User: Which surface of the endoribonuclease MazF9 from Mycobacterium tuberculosis does this antibody Fv cover?

Target: MMRRGEIWQVDLDPARGSEANNQRPAVVVSNDRANATATRLGRGVITVVPVTSNIAKVYPFQVLLSATTTGLQVDCKAQAEQIRSIATERLLRPIGRVSAAELAQLDEALKLHLDLWS

Starting design: VH: EVQLVESGGGLVQPGRSLRLSCTASGFTFSSYFMSWVRQAPGKGLEWVAEILATKYDSHTEYAESVKGRFTISRDDSKSIVYLQMNSLRTEDTALYYCTRDVTVFISSRLLHVEVMDVWGKGTTVTVSS VL: DIQMTQSPSSVSASVGDRVTITCRASQSIFWVLNWYQQKPGKAPKLLIYAASNLQSGVPSRFSGSGSGTDFTLTISSLQPEDFASYFCQQTLYSHDTFGGGTKVEME

Here is the predicted structure of the unmutated complex.
């Protein structure tokens, strides 16, 4: 069962326009109650934030992820603006998880991007 | 002693080309993003182009108003950023500034923002017939 | 594109005055706003970043506030060296945009 904050290799194709595409890492951001239900049903959806190794420019709605603690091969960034609901079949394999500090930053990036900031 | 000094401005006719240079000193130039920002007479500031550090393959971005006509480049061995301006138009008339761009972590927000923490004094480009 | 509107375009003030400059964004930029100072014939200088954070070396008489679409730069007691133009900038989205500037001049 995937848990919030875990990083999985996912298949994001097909994609359109500027959507994140290909097979790439993504951070699970749906809550664990929802994740458990999707796993039990065998055909549910979960919510993920795609990850890219293109860390050249980090916008306020994006979060740097360290390779040394996450299990990623290189430093990457999570792109909150690419948040996506995916079928559980798109999850290919586990990679690792974000740190507590990185998850807190991702929570703030999601609040900012989704206009949930108070 | 961080300094940015622009040069290469002048008077040119529409349709002609001009190359601006910005010489950097007092910091590890190859590690920083750089931008050009312009200010037309009596107008506000307009971002023109950005070039990333060499370790990010020196990726570039352009304002829509200059895309296809202007090219930003860098020479880390000389600590210089360039702006090649082709097919100049009268609306390109401005004071052109070079800036150093820095990403800053905002601990109270847990997020990063970009700032232009160092600017040059600018070089004037006048495009008129 | 996000349009940034500054007001007033100019203000006449005396040393010791409290000066307030406003910047308004055409849509929410949350708190992702920077302020710059430019003295005549000089390079612009970063004053405040992320709405309210003072850059190192900036005197405490400068302060920034606001969020969403409305932002304020305040000079609590104007000094002779503060006569300058002031510009706001948003950096939330890829195409940075600046306000038109506010000139603070001696009365």

Model: It covers a target loop around Ile55 to Phe61 and a mostly helical stretch from Ala104 to Trp117. Numbering is sequential along each chain. All structures and binding changes here are computed, not measured.

User: Heavy-chain Leu52 touches target Ala56, heavy-chain Ala53 has no steady contact, and light-chain Phe30 meets target Leu112, Asp115 and Trp117. In which direction does heavy-chain Leu52→Glu + heavy-chain Ala53→Gln + light-chain Phe30→Tyr push binding?

Model: Sharply upward in the prediction, making this the working design. Glu52 hydrogen-bonds to target Asn54, Gln53 reaches target Ala56, and Tyr30 hydrogen-bonds to target Asp115 and the Leu112 backbone. These polar pairings probably help, though no substitution can be credited alone.

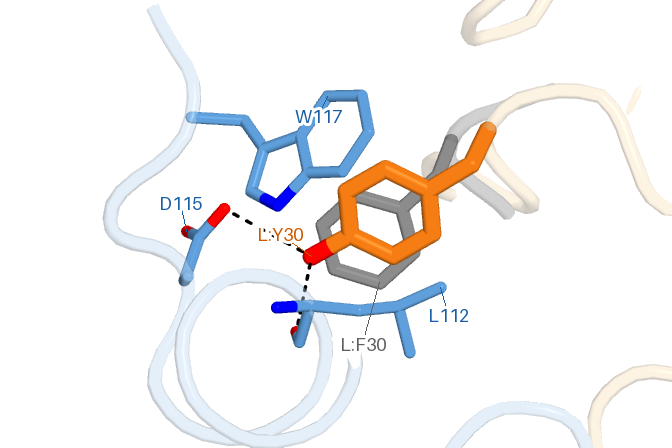
Light-chain Phe30→Tyr, old side chain gray and new orange, with target Leu112, Asp115 and Trp117 in blue. Each close-up shows one of several predicted models, with close polar atoms joined by dashes; the discussion ignores those that don't recur across predictions.

User: Heavy-chain Glu114 touches target Lys57 and hydrogen-bonds to the Val58 backbone. Is Glu114→Ile an upgrade or a downgrade?

Model: A predicted upgrade, and it carries forward. Isoleucine lies against target Lys57, Val58 and Tyr59, while heavy-chain Thr103 takes up the backbone bond. A branched nonpolar group seems to suit this patch.

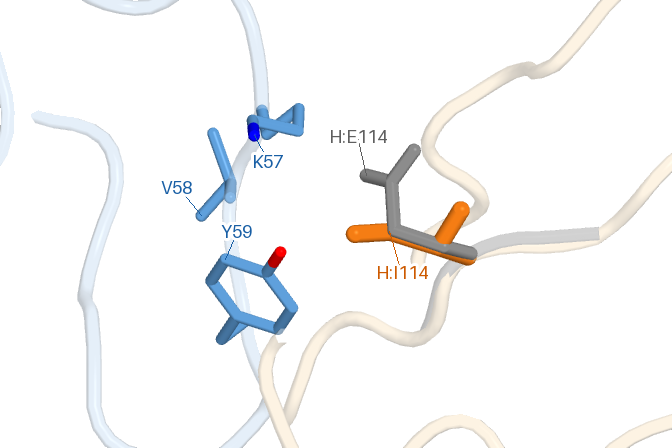
Heavy-chain Glu114→Ile with target Lys57, Val58 and Tyr59.

User: Light-chain Val32 rests on target Pro60. Does Val32→Tyr reduce the binder's hold?

Model: Yes, the modelled hold weakens, so valine stays. Tyrosine adds contact with target Leu112, but the heavy chain loses hydrogen bonds to target Asn54 and Val58. Accommodating it may shift the binder.

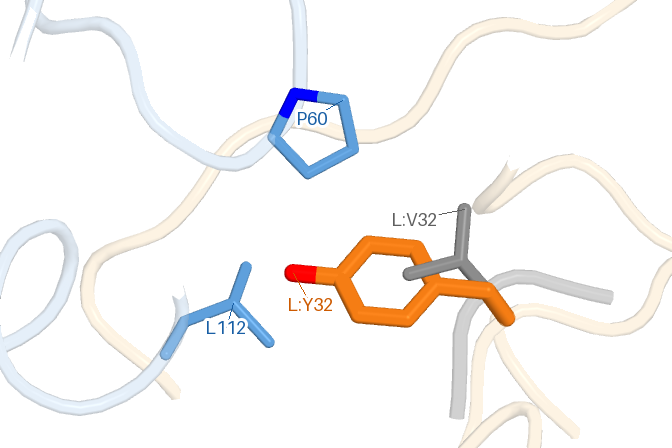
Light-chain Val32→Tyr with target Pro60 and Leu112.

User: Heavy-chain His112 touches target Val58. How would His112→Tyr change engagement?

Model: It slightly weakens predicted engagement and is dropped. Tyrosine also reaches target Leu64, but heavy-chain Ile114 leaves target Lys57, which may offset that gain.

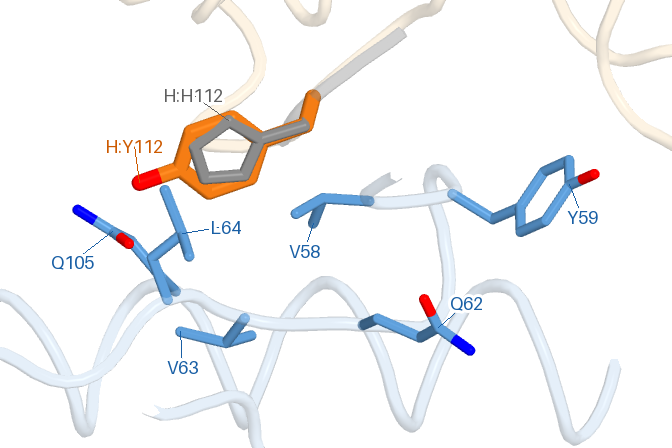
Heavy-chain His112→Tyr with target residues including Val58 and Leu64.

User: Heavy-chain Thr103 touches target Val58 and bonds to its backbone, while light-chain Ser94 grazes target Tyr59. Which way does Thr103→Ser + Ser94→Pro push binding?

Model: Slightly upward, as computed, and both join the working design. Serine keeps the backbone bond, and proline settles against target Tyr59. That ring contact plausibly helps, but its effect is not isolated.

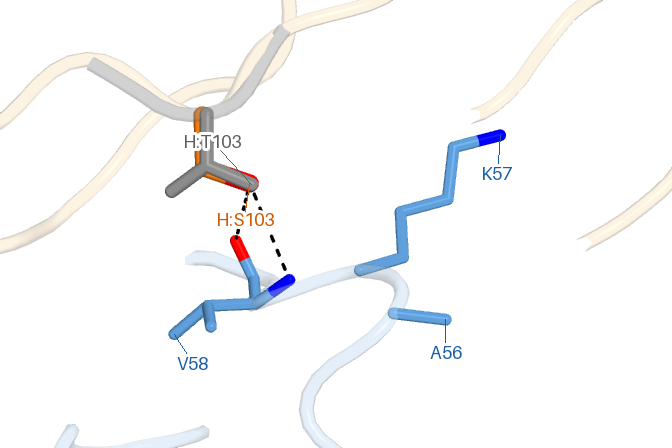
Heavy-chain Thr103→Ser with target Ala56, Lys57 and Val58.

User: Heavy-chain Phe33 contacts target Ala56 and Lys57. Is the Phe33→Val variant an upgrade or a downgrade?

Model: An upgrade in predicted binding, and it is kept. Valine touches the same residues, so contacts alone do not explain this. A smaller side chain may fit the loop more easily.

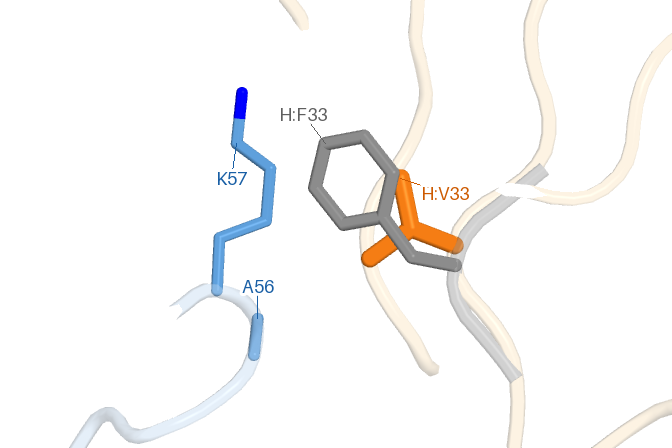
Heavy-chain Phe33→Val with target Ala56 and Lys57.

User: Heavy-chain His112 meets target Val58, and light-chain Leu92 meets target Pro60 and Leu112. Does His112→Tyr + Leu92→Tyr loosen the hold?

Model: No, the predicted hold is about the same, and neither is adopted. Heavy-chain Tyr112 adds target Leu64, and light-chain Tyr92 trades target Pro60 for Phe61. Light-chain Tyr30 loses its backbone bond, so gains and losses may cancel.

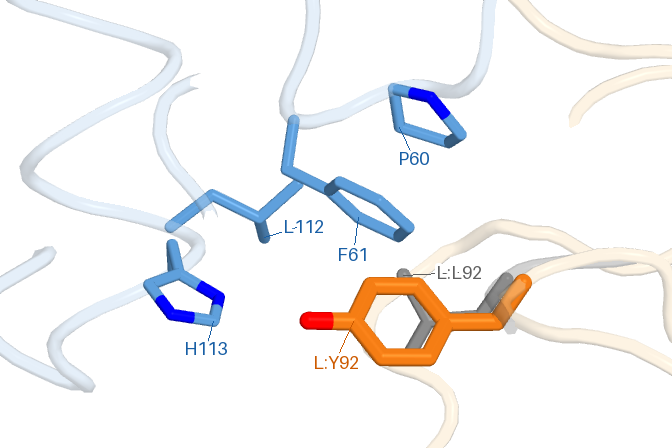
Light-chain Leu92→Tyr with target Pro60, Phe61, Leu112 and His113.

User: How would light-chain Leu92→Ile, at that same contact with target Pro60 and Leu112, change engagement?

Model: Computed engagement is essentially unchanged, so leucine stays. Isoleucine only brushes target Tyr59, Pro60, Phe61 and Leu112, suggesting that close packing here is not critical.

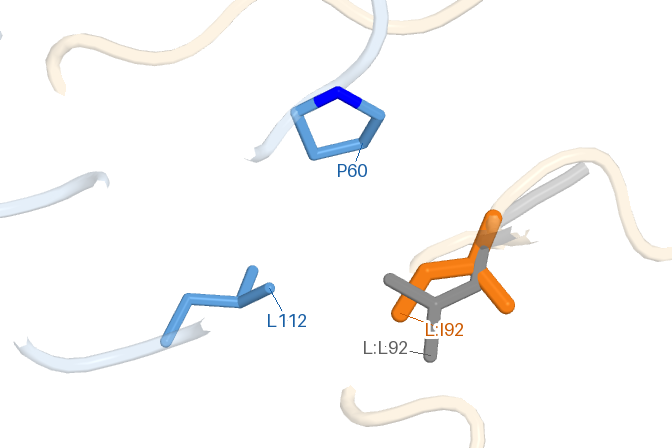
Light-chain Leu92→Ile with target Pro60 and Leu112.

User: Heavy-chain Leu111 touches target Glu108, Ala109 and Trp117. Light-chain Tyr30 bonds to target Leu112 and Asp115, and light-chain Tyr93 meets target Phe61 and bonds to His113. Where does Leu111→His + Tyr30→Asn + Tyr93→Gly push binding?

Model: Slightly downward by prediction, and the variant is set aside. His111 bonds to the target Pro60 backbone, Asn30 retains contact with target Leu112 and Trp117, and Gly93 merely skims target Tyr59. The new bond may partly compensate for those lost with the tyrosines.

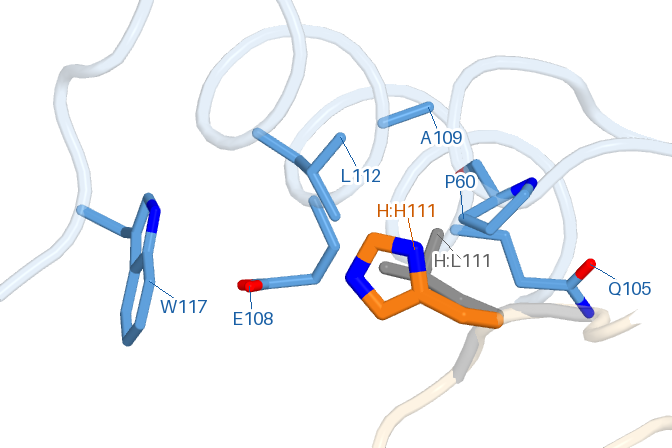
Heavy-chain Leu111→His with target residues including Pro60, Glu108 and Leu112.

User: Light-chain Val32 still sits on target Pro60. Is Val32→Phe an upgrade or a downgrade?

Model: Neither; it is a predicted sideways move, and valine remains. Phenylalanine adds target Leu112 and Trp117, but the heavy chain loses some contact with target Val58 and light-chain Tyr30 loses its backbone bond. Neither aromatic gains anything overall, and tyrosine's hydroxyl may carry an extra cost.

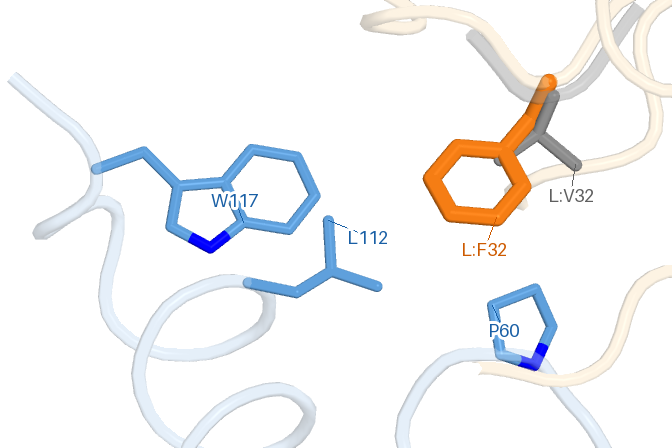
Light-chain Val32→Phe with target Pro60, Leu112 and Trp117.

User: Heavy-chain Val102 has no lasting target contact, while heavy-chain Leu111 meets target Glu108, Ala109 and Trp117. Does Val102→Arg + Leu111→Gln reduce the hold?

Model: No, the expected hold is about level, and the working design stands. Arg102 finds no steady partner either. Gln111 bonds to the backbones of target Pro60 and Glu108, perhaps making up for lost nonpolar contact.

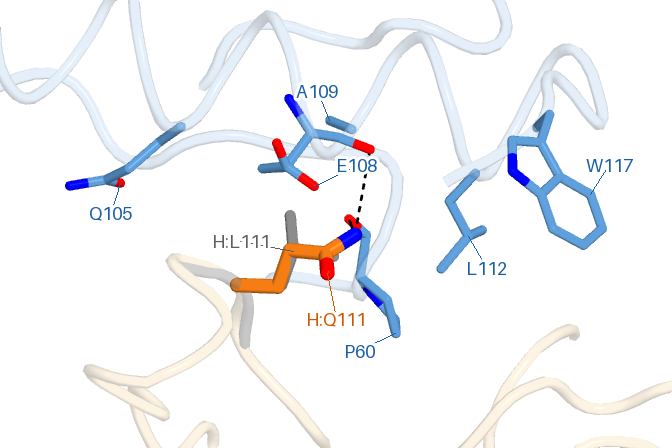
Heavy-chain Leu111→Gln with target residues including Pro60, Glu108 and Trp117.

User: Heavy-chain Ile114 spans target Lys57 to Tyr59, light-chain Leu92 touches target Pro60 and Leu112, and light-chain Pro94 touches target Tyr59. How would Ile114→Phe + Leu92→Phe + Pro94→Tyr change engagement?

Model: It weakens modelled engagement, and none is kept. Tyr94 adds target Phe61 and a hydrogen bond to Glu81, but Phe114 loses target Val58 and Phe92 loses target Pro60. Together, the larger rings may crowd the loop.

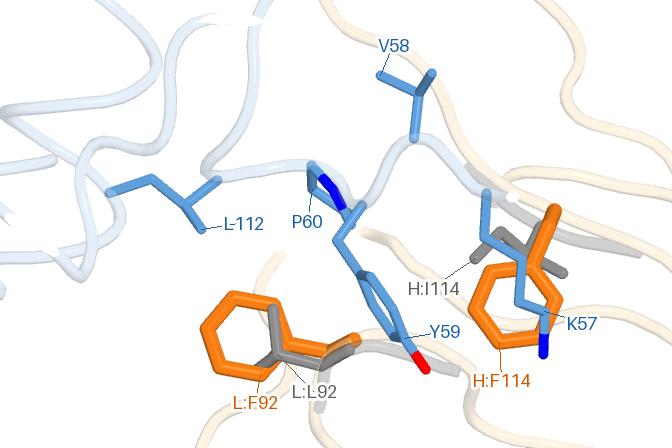
Light-chain Leu92→Phe + heavy-chain Ile114→Phe with target Lys57 to Pro60 and Leu112.

User: Heavy-chain Gln53 lies against target Ala56. In which direction does Gln53→Ile push binding?

Model: Downward in the prediction, so glutamine stays. Isoleucine touches target Asn54 and Ala56, but heavy-chain Tyr56 moves from target Ile55 and Ala56 to Ser53, and heavy-chain Glu52 loses target Ala56. This rearrangement probably fits less well.

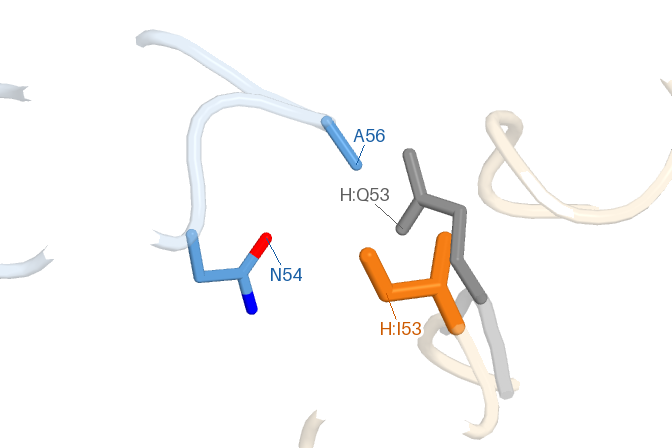
Heavy-chain Gln53→Ile with target Asn54 and Ala56, the old binder overlaid on the new pose.

User: Heavy-chain Ser103 bonds to the target Val58 backbone, and light-chain Leu92 contacts target Pro60 and Leu112. Is Ser103→Phe + Leu92→Asp an upgrade or a downgrade?

Model: A predicted downgrade, and it is not carried forward. Phe103 touches target Lys57 and Val58 but has no hydroxyl for the bond, while Asp92 only grazes target Phe61. The lost bond, a charge beside nonpolar surface, or both could be responsible.

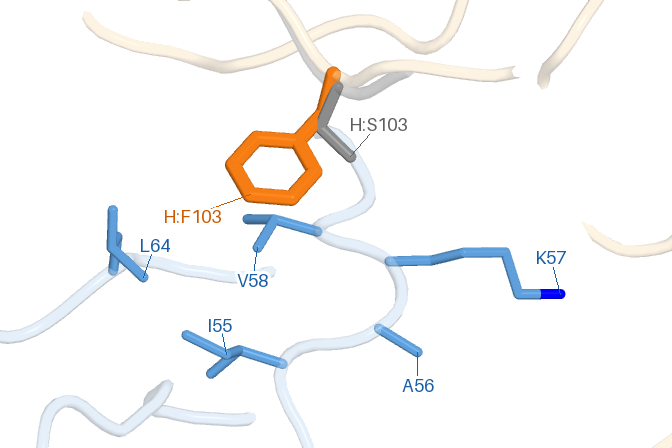
Heavy-chain Ser103→Phe with target Ile55 to Val58 and Leu64.

User: Which design comes out best overall?

Model: The one with heavy-chain Phe33→Val + Leu52→Glu + Ala53→Gln + Thr103→Ser + Glu114→Ile and light-chain Phe30→Tyr + Ser94→Pro. It is predicted to bind far better than the start, with a confidently modelled interface.

Final design: VH: EVQLVESGGGLVQPGRSLRLSCTASGFTFSSYVMSWVRQAPGKGLEWVAEIEQTKYDSHTEYAESVKGRFTISRDDSKSIVYLQMNSLRTEDTALYYCTRDVSVFISSRLLHVIVMDVWGKGTTVTVSS VL: DIQMTQSPSSVSASVGDRVTITCRASQSIYWVLNWYQQKPGKAPKLLIYAASNLQSGVPSRFSGSGSGTDFTLTISSLQPEDFASYFCQQTLYPHDTFGGGTKVEME

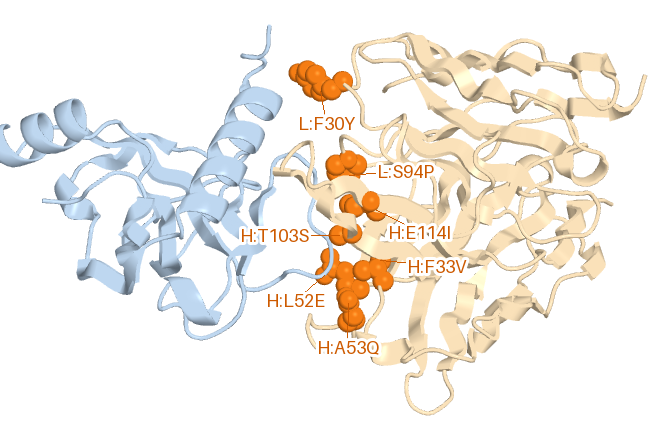
The whole final complex, target pale blue and binder pale orange, with side chains that differ from the start as orange spheres.

User: What does this target want from a binder?

Model: Along the target loop, the predictions favor compact nonpolar side chains at heavy-chain Val33 and Ile114, each supported by a lone substitution. Around them sit polar heavy-chain partners: Glu50 forms a salt bridge with target Lys57, Glu52 bonds to target Asn54, Gln53 covers target Ala56, and Ser103 offers a hydroxyl to the target Val58 backbone. Light-chain Pro94 and Val32 cover target Tyr59 and Pro60.

On the helical side, the favored design lays heavy-chain Phe105, Leu110 and Leu111 against the target, while light-chain Tyr30 and Tyr93 combine ring contact with hydrogen bonds. Heavy-chain position 111 and light-chain position 92 appear fairly tolerant.

The predictions argue against tyrosine at light-chain 32, isoleucine at heavy-chain 53 and, mildly, tyrosine at heavy-chain 112. Phenylalanine at heavy-chain 103 or 114 is also suspect, though seen only in combinations. Extra bulk near the target loop tends to gain contacts at the expense of existing ones.